Mutations in a nanobody designed against a PilZ domain-containing protein

The target is a PilZ domain-containing protein from Rhizobiaceae.

Target sequence: MSMLMHVADAKPGQPTTLYKHFYIERPCRILVVGQHLKTKKKYRALLRHISIGGAMLDFSANILLPHHFFLEIEGFREEIGSSLVHRRGTELGLRFNMPLETGFVSRLIRMDFASGAI

Starting nanobody, numbered sequentially along the chain: QVQLVETGGGLVQTGGSLRLSCKASGRTSSISVLGWFRQAPGKERDFVAKIIVRVGFTTYADSVKGRFTISRDNASNMVYLLMNNLKPEDTAVYYCAAQLRPPPGYSPLDQPWYWGQGTQVTVSS

All structures and binding changes described here are computational predictions rather than measurements.

Trial 1 makes I52L in CDR2, and the variant is predicted to bind far worse than the parent, here the starting design. The binder's Ile52 rests against target Glu25 and Leu46, whereas the mutant cannot be placed reliably. Leucine is similarly hydrophobic, so side-chain shape may be responsible.

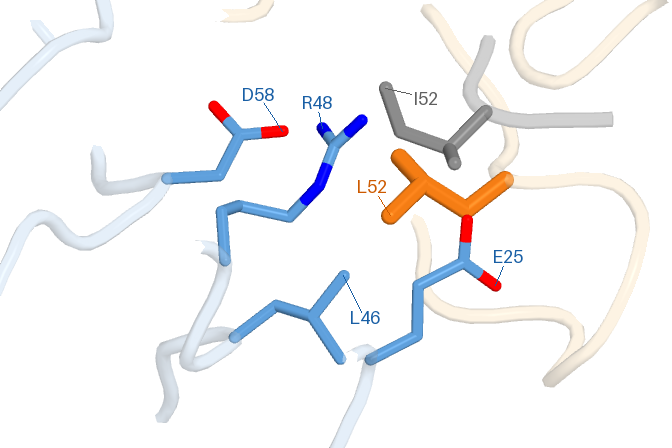
I52L near target Glu25, Leu46, Arg48 and Asp58, with the old side chain gray, the new one orange and target residues blue. Dashes in these pictures mark polar contacts in a single prediction; the text counts only contacts that most of the models share.

In trial 2, it would seem that V55E leaves affinity much lower. The binder's Val55, in CDR2, touches target Leu46, and no dependable complex emerges with glutamate. A charged group is probably a poor partner for that nonpolar side chain.

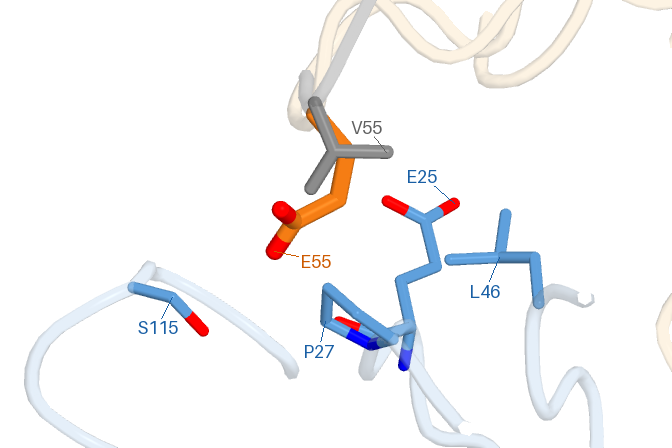
V55E near target Glu25, Pro27 and Leu46.

Trial 3 introduces F57G, and the predicted outcome is a steep decline in binding. The ring of binder Phe57, in CDR2, lies across target Arg44, Ala45, Leu46 and Asp58. Glycine has no side chain to cover this patch, which may explain why the mutant's position is uncertain.

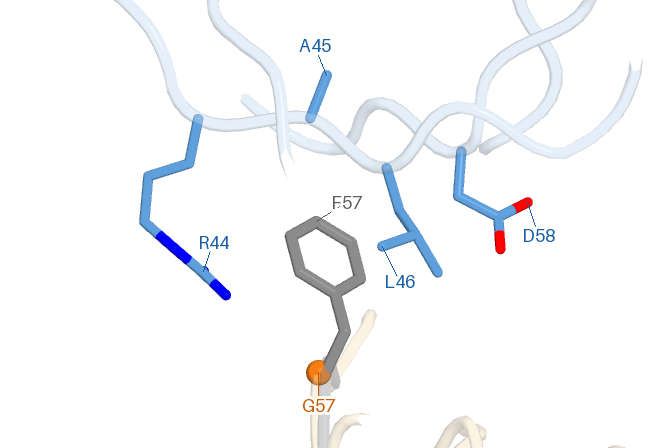
F57G laid onto the parent's pose, with target Arg44, Ala45, Leu46 and Asp58.

The S32Y and I52E double mutant of trial 4 should bind far less avidly than the parent. Binder Ser32, in CDR1, only grazes target Tyr23 and Glu25, while the mutation at 52 puts an acid where isoleucine meets target Glu25 and Leu46. Crowding or charge repulsion could contribute, but no convincing pose results and the mutations cannot be judged separately.

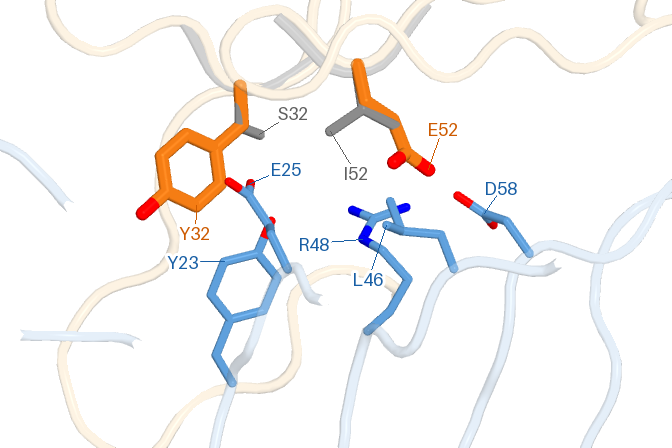
S32Y and I52E laid onto the parent's pose, with target Tyr23, Glu25, Leu46, Arg48 and Asp58.

With R54K, in trial 5, the modelled complex seems more loosely bound. Binder Arg54, in CDR2, forms salt bridges with target Glu25 and Asp112 and a hydrogen bond to the Glu25 backbone. Lysine keeps the charge but yields no reliable pose, suggesting that arginine's reach and broad guanidinium group also matter.

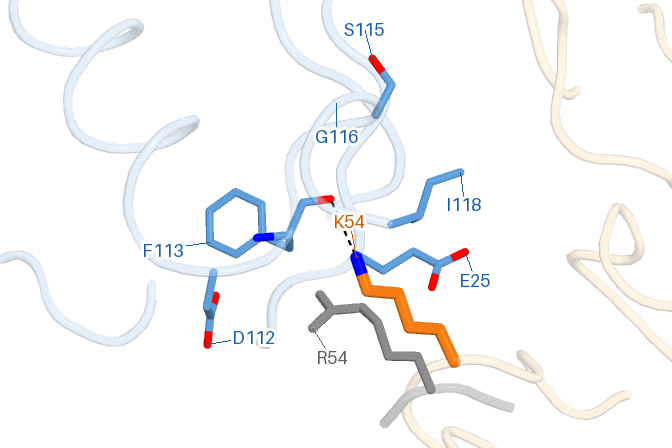
R54K near target Glu25, Asp112, Ser115 and Gly116.

According to the prediction, the F57H variant of trial 6 binds much worse than the parent, and its placement is unresolved. Histidine keeps a ring at this position, but a smaller, more polar one that probably covers target Ala45 and Leu46 less well.

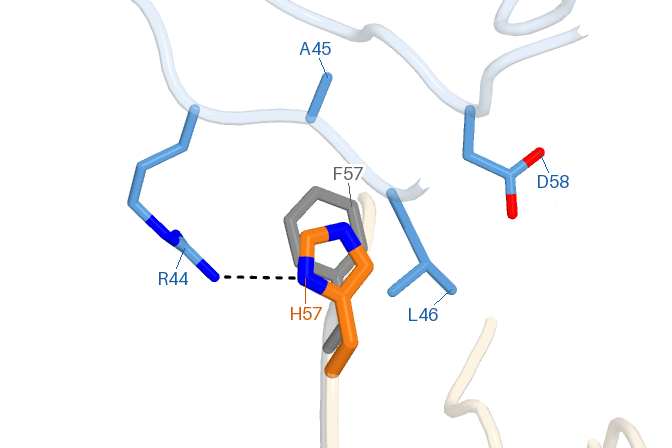
F57H near target Arg44, Ala45, Leu46 and Asp58.

In trial 7, R54Y appears to leave predicted affinity far lower. Tyrosine cannot form arginine's salt bridges with target Glu25 and Asp112, a likely reason that no trustworthy complex is obtained.

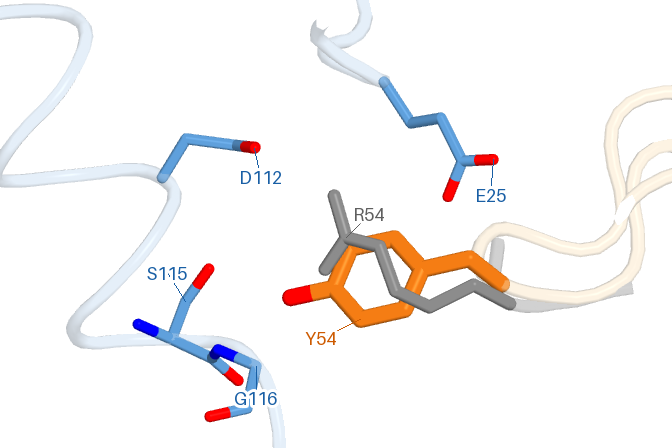
R54Y laid onto the parent's pose, with target Glu25, Asp112, Ser115 and Gly116.

Trial 8 combines V55Y and S107N, and the computed result is a large decline in binding. Binder Val55 sits against target Leu46, while Ser107 in CDR3 only brushes target His49. Tyrosine may be too bulky at 55, but the mutant has no clear pose and either change could be responsible.

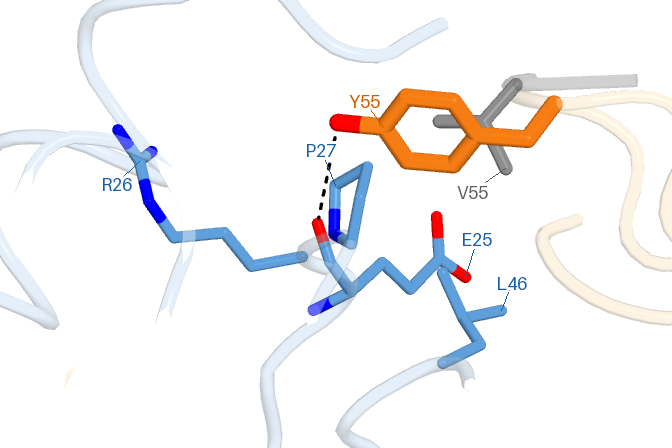
V55Y near target Glu25, Arg26, Pro27 and Leu46.

The mutant carrying S32F and K50N, in trial 9, is expected to bind much less avidly than the parent and cannot be positioned with confidence. Although close to the like charge of target Arg48, binder Lys50 in CDR2 forms a salt bridge with target Asp58 and a hydrogen bond to Thr90. The short, neutral asparagine gives up that salt bridge, but the added bulk at 32 may share the blame.

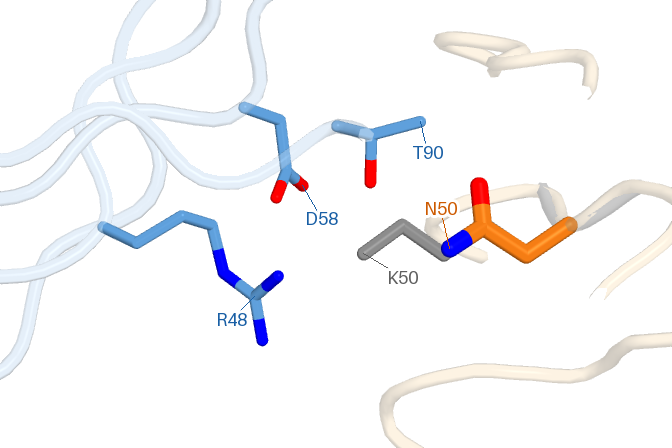
K50N laid onto the parent's pose, with target Arg48, Asp58 and Thr90.

With G105T, in trial 10, the predicted complex seems more tightly bound. This CDR3 position barely reaches the target, skimming its Leu4 as glycine and its His21 as threonine. The pose shifts, so that binder Ile52 gains target Arg48, while binder Pro108 and Leu109 lose target Tyr23 and Glu91, respectively. Threonine may act by restricting the loop, since its own contact explains little. This variant becomes the parent.

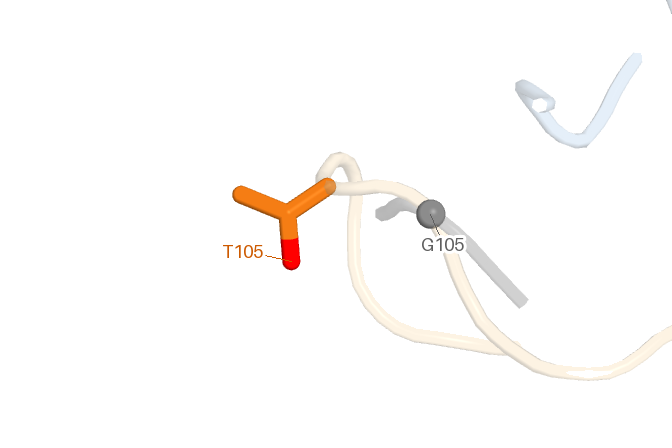
G105T with the old binder laid onto the new pose, and no target residue close enough to be drawn.

In trial 11, the I52Y variant is predicted to bind better than the parent. Tyrosine keeps isoleucine's contacts with target Glu25, Leu46 and Arg48, and also reaches and hydrogen bonds to Asp58, although binder Arg54 loses its packing against Glu25. A large ring with a polar tip appears to suit this partly nonpolar, partly charged surface. I52Y is carried forward.

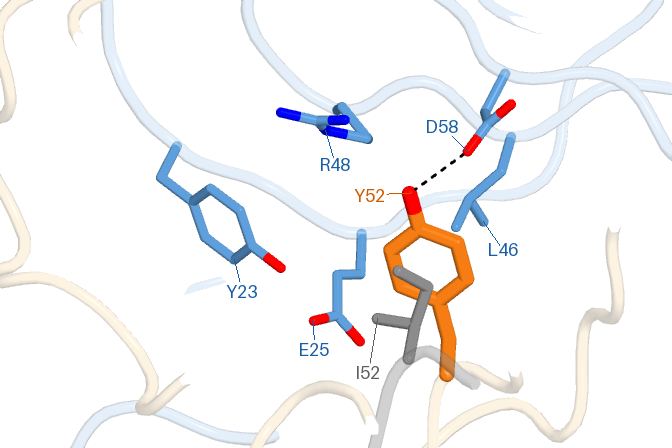
I52Y near target Tyr23, Glu25, Leu46, Arg48 and Asp58.

In trial 12, it would seem that R54T leaves affinity far lower. In this parent, binder Arg54 bridges target Glu25 and Asp112, hydrogen bonds to the Glu25 backbone and Ser115, and touches Gly116. Threonine retains only a glancing contact with Glu25. Together with lysine and tyrosine, it points to a need for both arginine's charge and its shape.

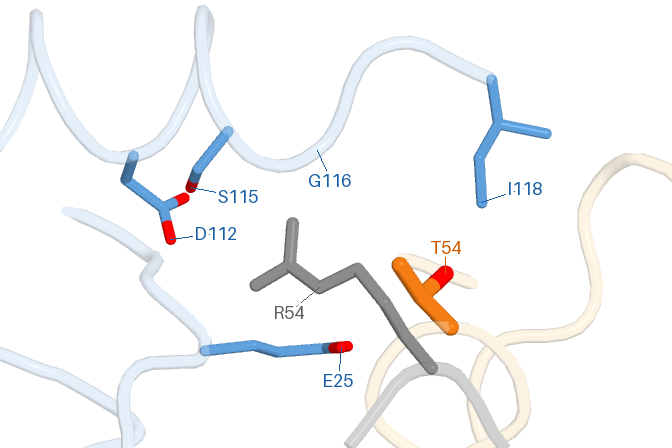
R54T near target Glu25, Asp112, Ser115 and Gly116.

Trial 13 makes P104D in CDR3, and the predicted outcome is an improvement in binding. Binder Pro104 rests on target Phe113, whereas aspartate has no lasting target contact. The pose moves, bringing binder Leu109 onto target Phe22 and Tyr23 and taking binder Tyr52 off target Glu25. The benefit is therefore probably indirect, and the mutation is retained.

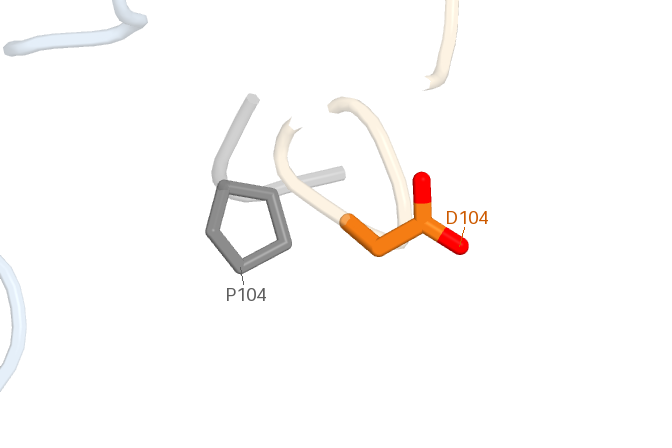
P104D with the old binder laid onto the new pose, and no target residue near enough to be shown.

The Y52H mutant of trial 14 should bind less avidly than the parent. Histidine still touches target Leu46 and Arg48 and hydrogen bonds to Asp58, but lacks tyrosine's packing against Asp58 and its hydrogen bond to Arg48. Binder Phe47 gains target Thr90, but binder Lys50 loses its salt bridge with target Glu91, and binder Phe57 leaves target Phe59 and Ser60. The shorter side chain seems to span the site less well, and Tyr52 stays.

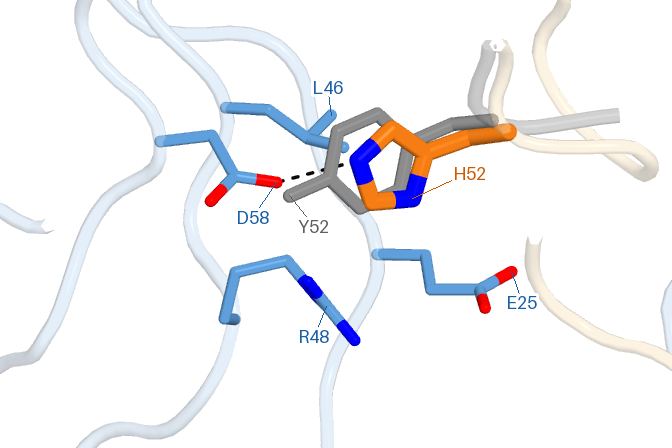
Y52H near target Glu25, Leu46, Arg48 and Asp58.

With P102M, in trial 15, the modelled complex seems about as tightly bound as before. Methionine at this CDR3 position keeps proline's contact with target Tyr23 and adds His49. As the pose shifts, binder Arg54 and Val55 gain packing on target Glu25, and binder Asp104 on target Phe22. However, binder Asp62 and Thr105 lose hydrogen bonds to target Asn62 and Lys20, respectively. These changes may cancel, and the parent is kept.

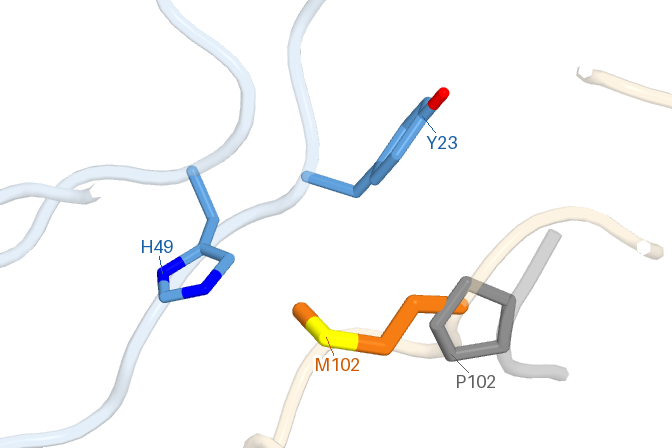
P102M with the old binder laid onto the new pose, beside target Tyr23 and His49.

In trial 16, the V55D variant is predicted to bind far worse than the parent, with no settled pose. Aspartate is close to valine in size, so its charge is the likelier problem beside target Leu46, as with glutamate.

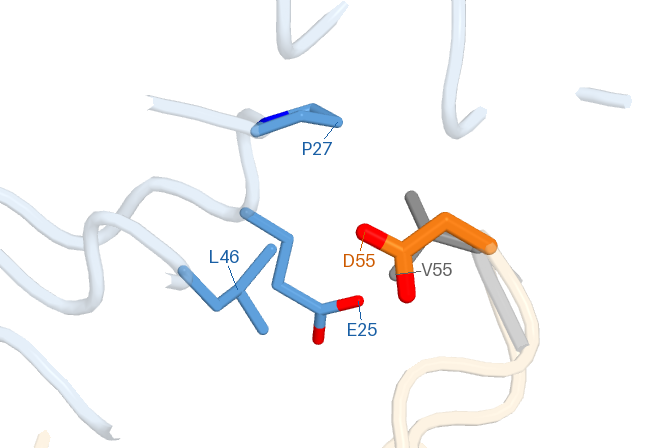
V55D laid onto the parent's pose, with target Glu25, Pro27 and Leu46.

Trial 17 pairs T59S with Y106K, which would seem to leave affinity higher. Binder Thr59, in CDR2, packs against target Asp58, Phe59, Ser60 and Thr90. Serine keeps the last two contacts and instead hydrogen bonds to Asp58 and the Phe59 backbone, perhaps because its hydroxyl turns more freely. In CDR3, Tyr106 barely reaches target Lys20, and lysine makes no steady contact. Binder Lys65 also gains a hydrogen bond to target Ser60, and binder Arg101 a salt bridge with target Glu25. Neither mutation is tested alone, and both are kept.

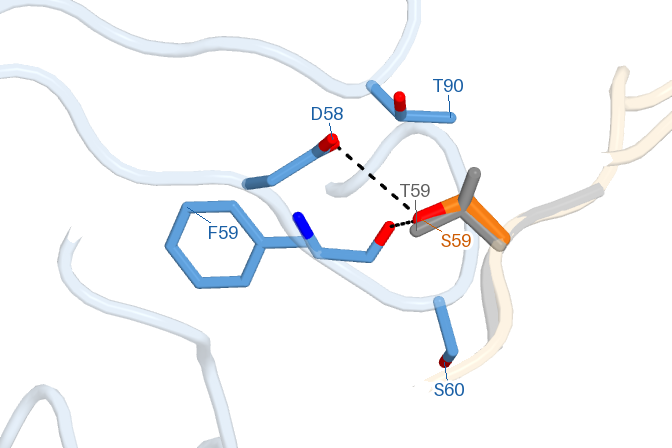
T59S near target Asp58, Phe59, Ser60 and Thr90.

The best design overall carries I52Y, T59S, P104D, G105T and Y106K. It is predicted to bind far better than the starting nanobody, through a confidently modelled interface.

Final sequence: QVQLVETGGGLVQTGGSLRLSCKASGRTSSISVLGWFRQAPGKERDFVAKIYVRVGFTSYADSVKGRFTISRDNASNMVYLLMNNLKPEDTAVYYCAAQLRPPDTKSPLDQPWYWGQGTQVTVSS

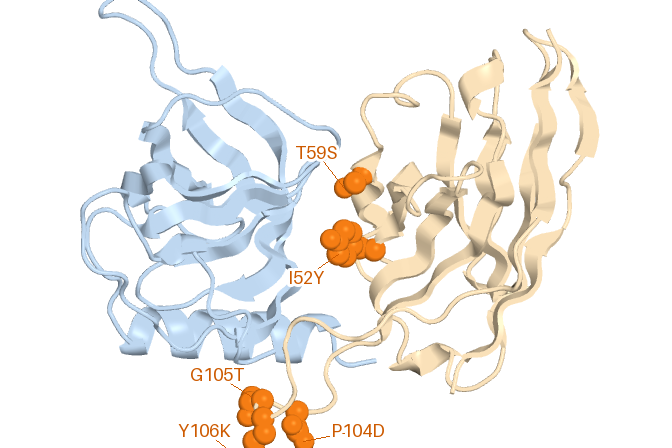
The final complex, with the target pale blue, the binder pale orange and the side chains that differ from the start as orange spheres.

The predictions favor a binder whose CDR2 covers target Leu46 with nonpolar groups and pairs with the surrounding charges. They prefer tyrosine at binder position 52, hydrogen bonded to target Arg48 and Asp58, and arginine at 54, bridging target Glu25 and Asp112. A compact hydrophobic valine at 55 and a large nonpolar ring at 57 complete the cover. Less directly supported are lysine at 50, paired with target Asp58 and Glu91, and a small hydroxyl side chain at 59. In CDR3, Arg101, Pro102 and Leu109 gather around target Tyr23, with methionine tolerated at 102, while Asp104 and Thr105 seem to help indirectly. The predictions argue against acids at 55, smaller or more polar residues at 57, leucine or histidine at 52, and any of the tested replacements for Arg54, even lysine.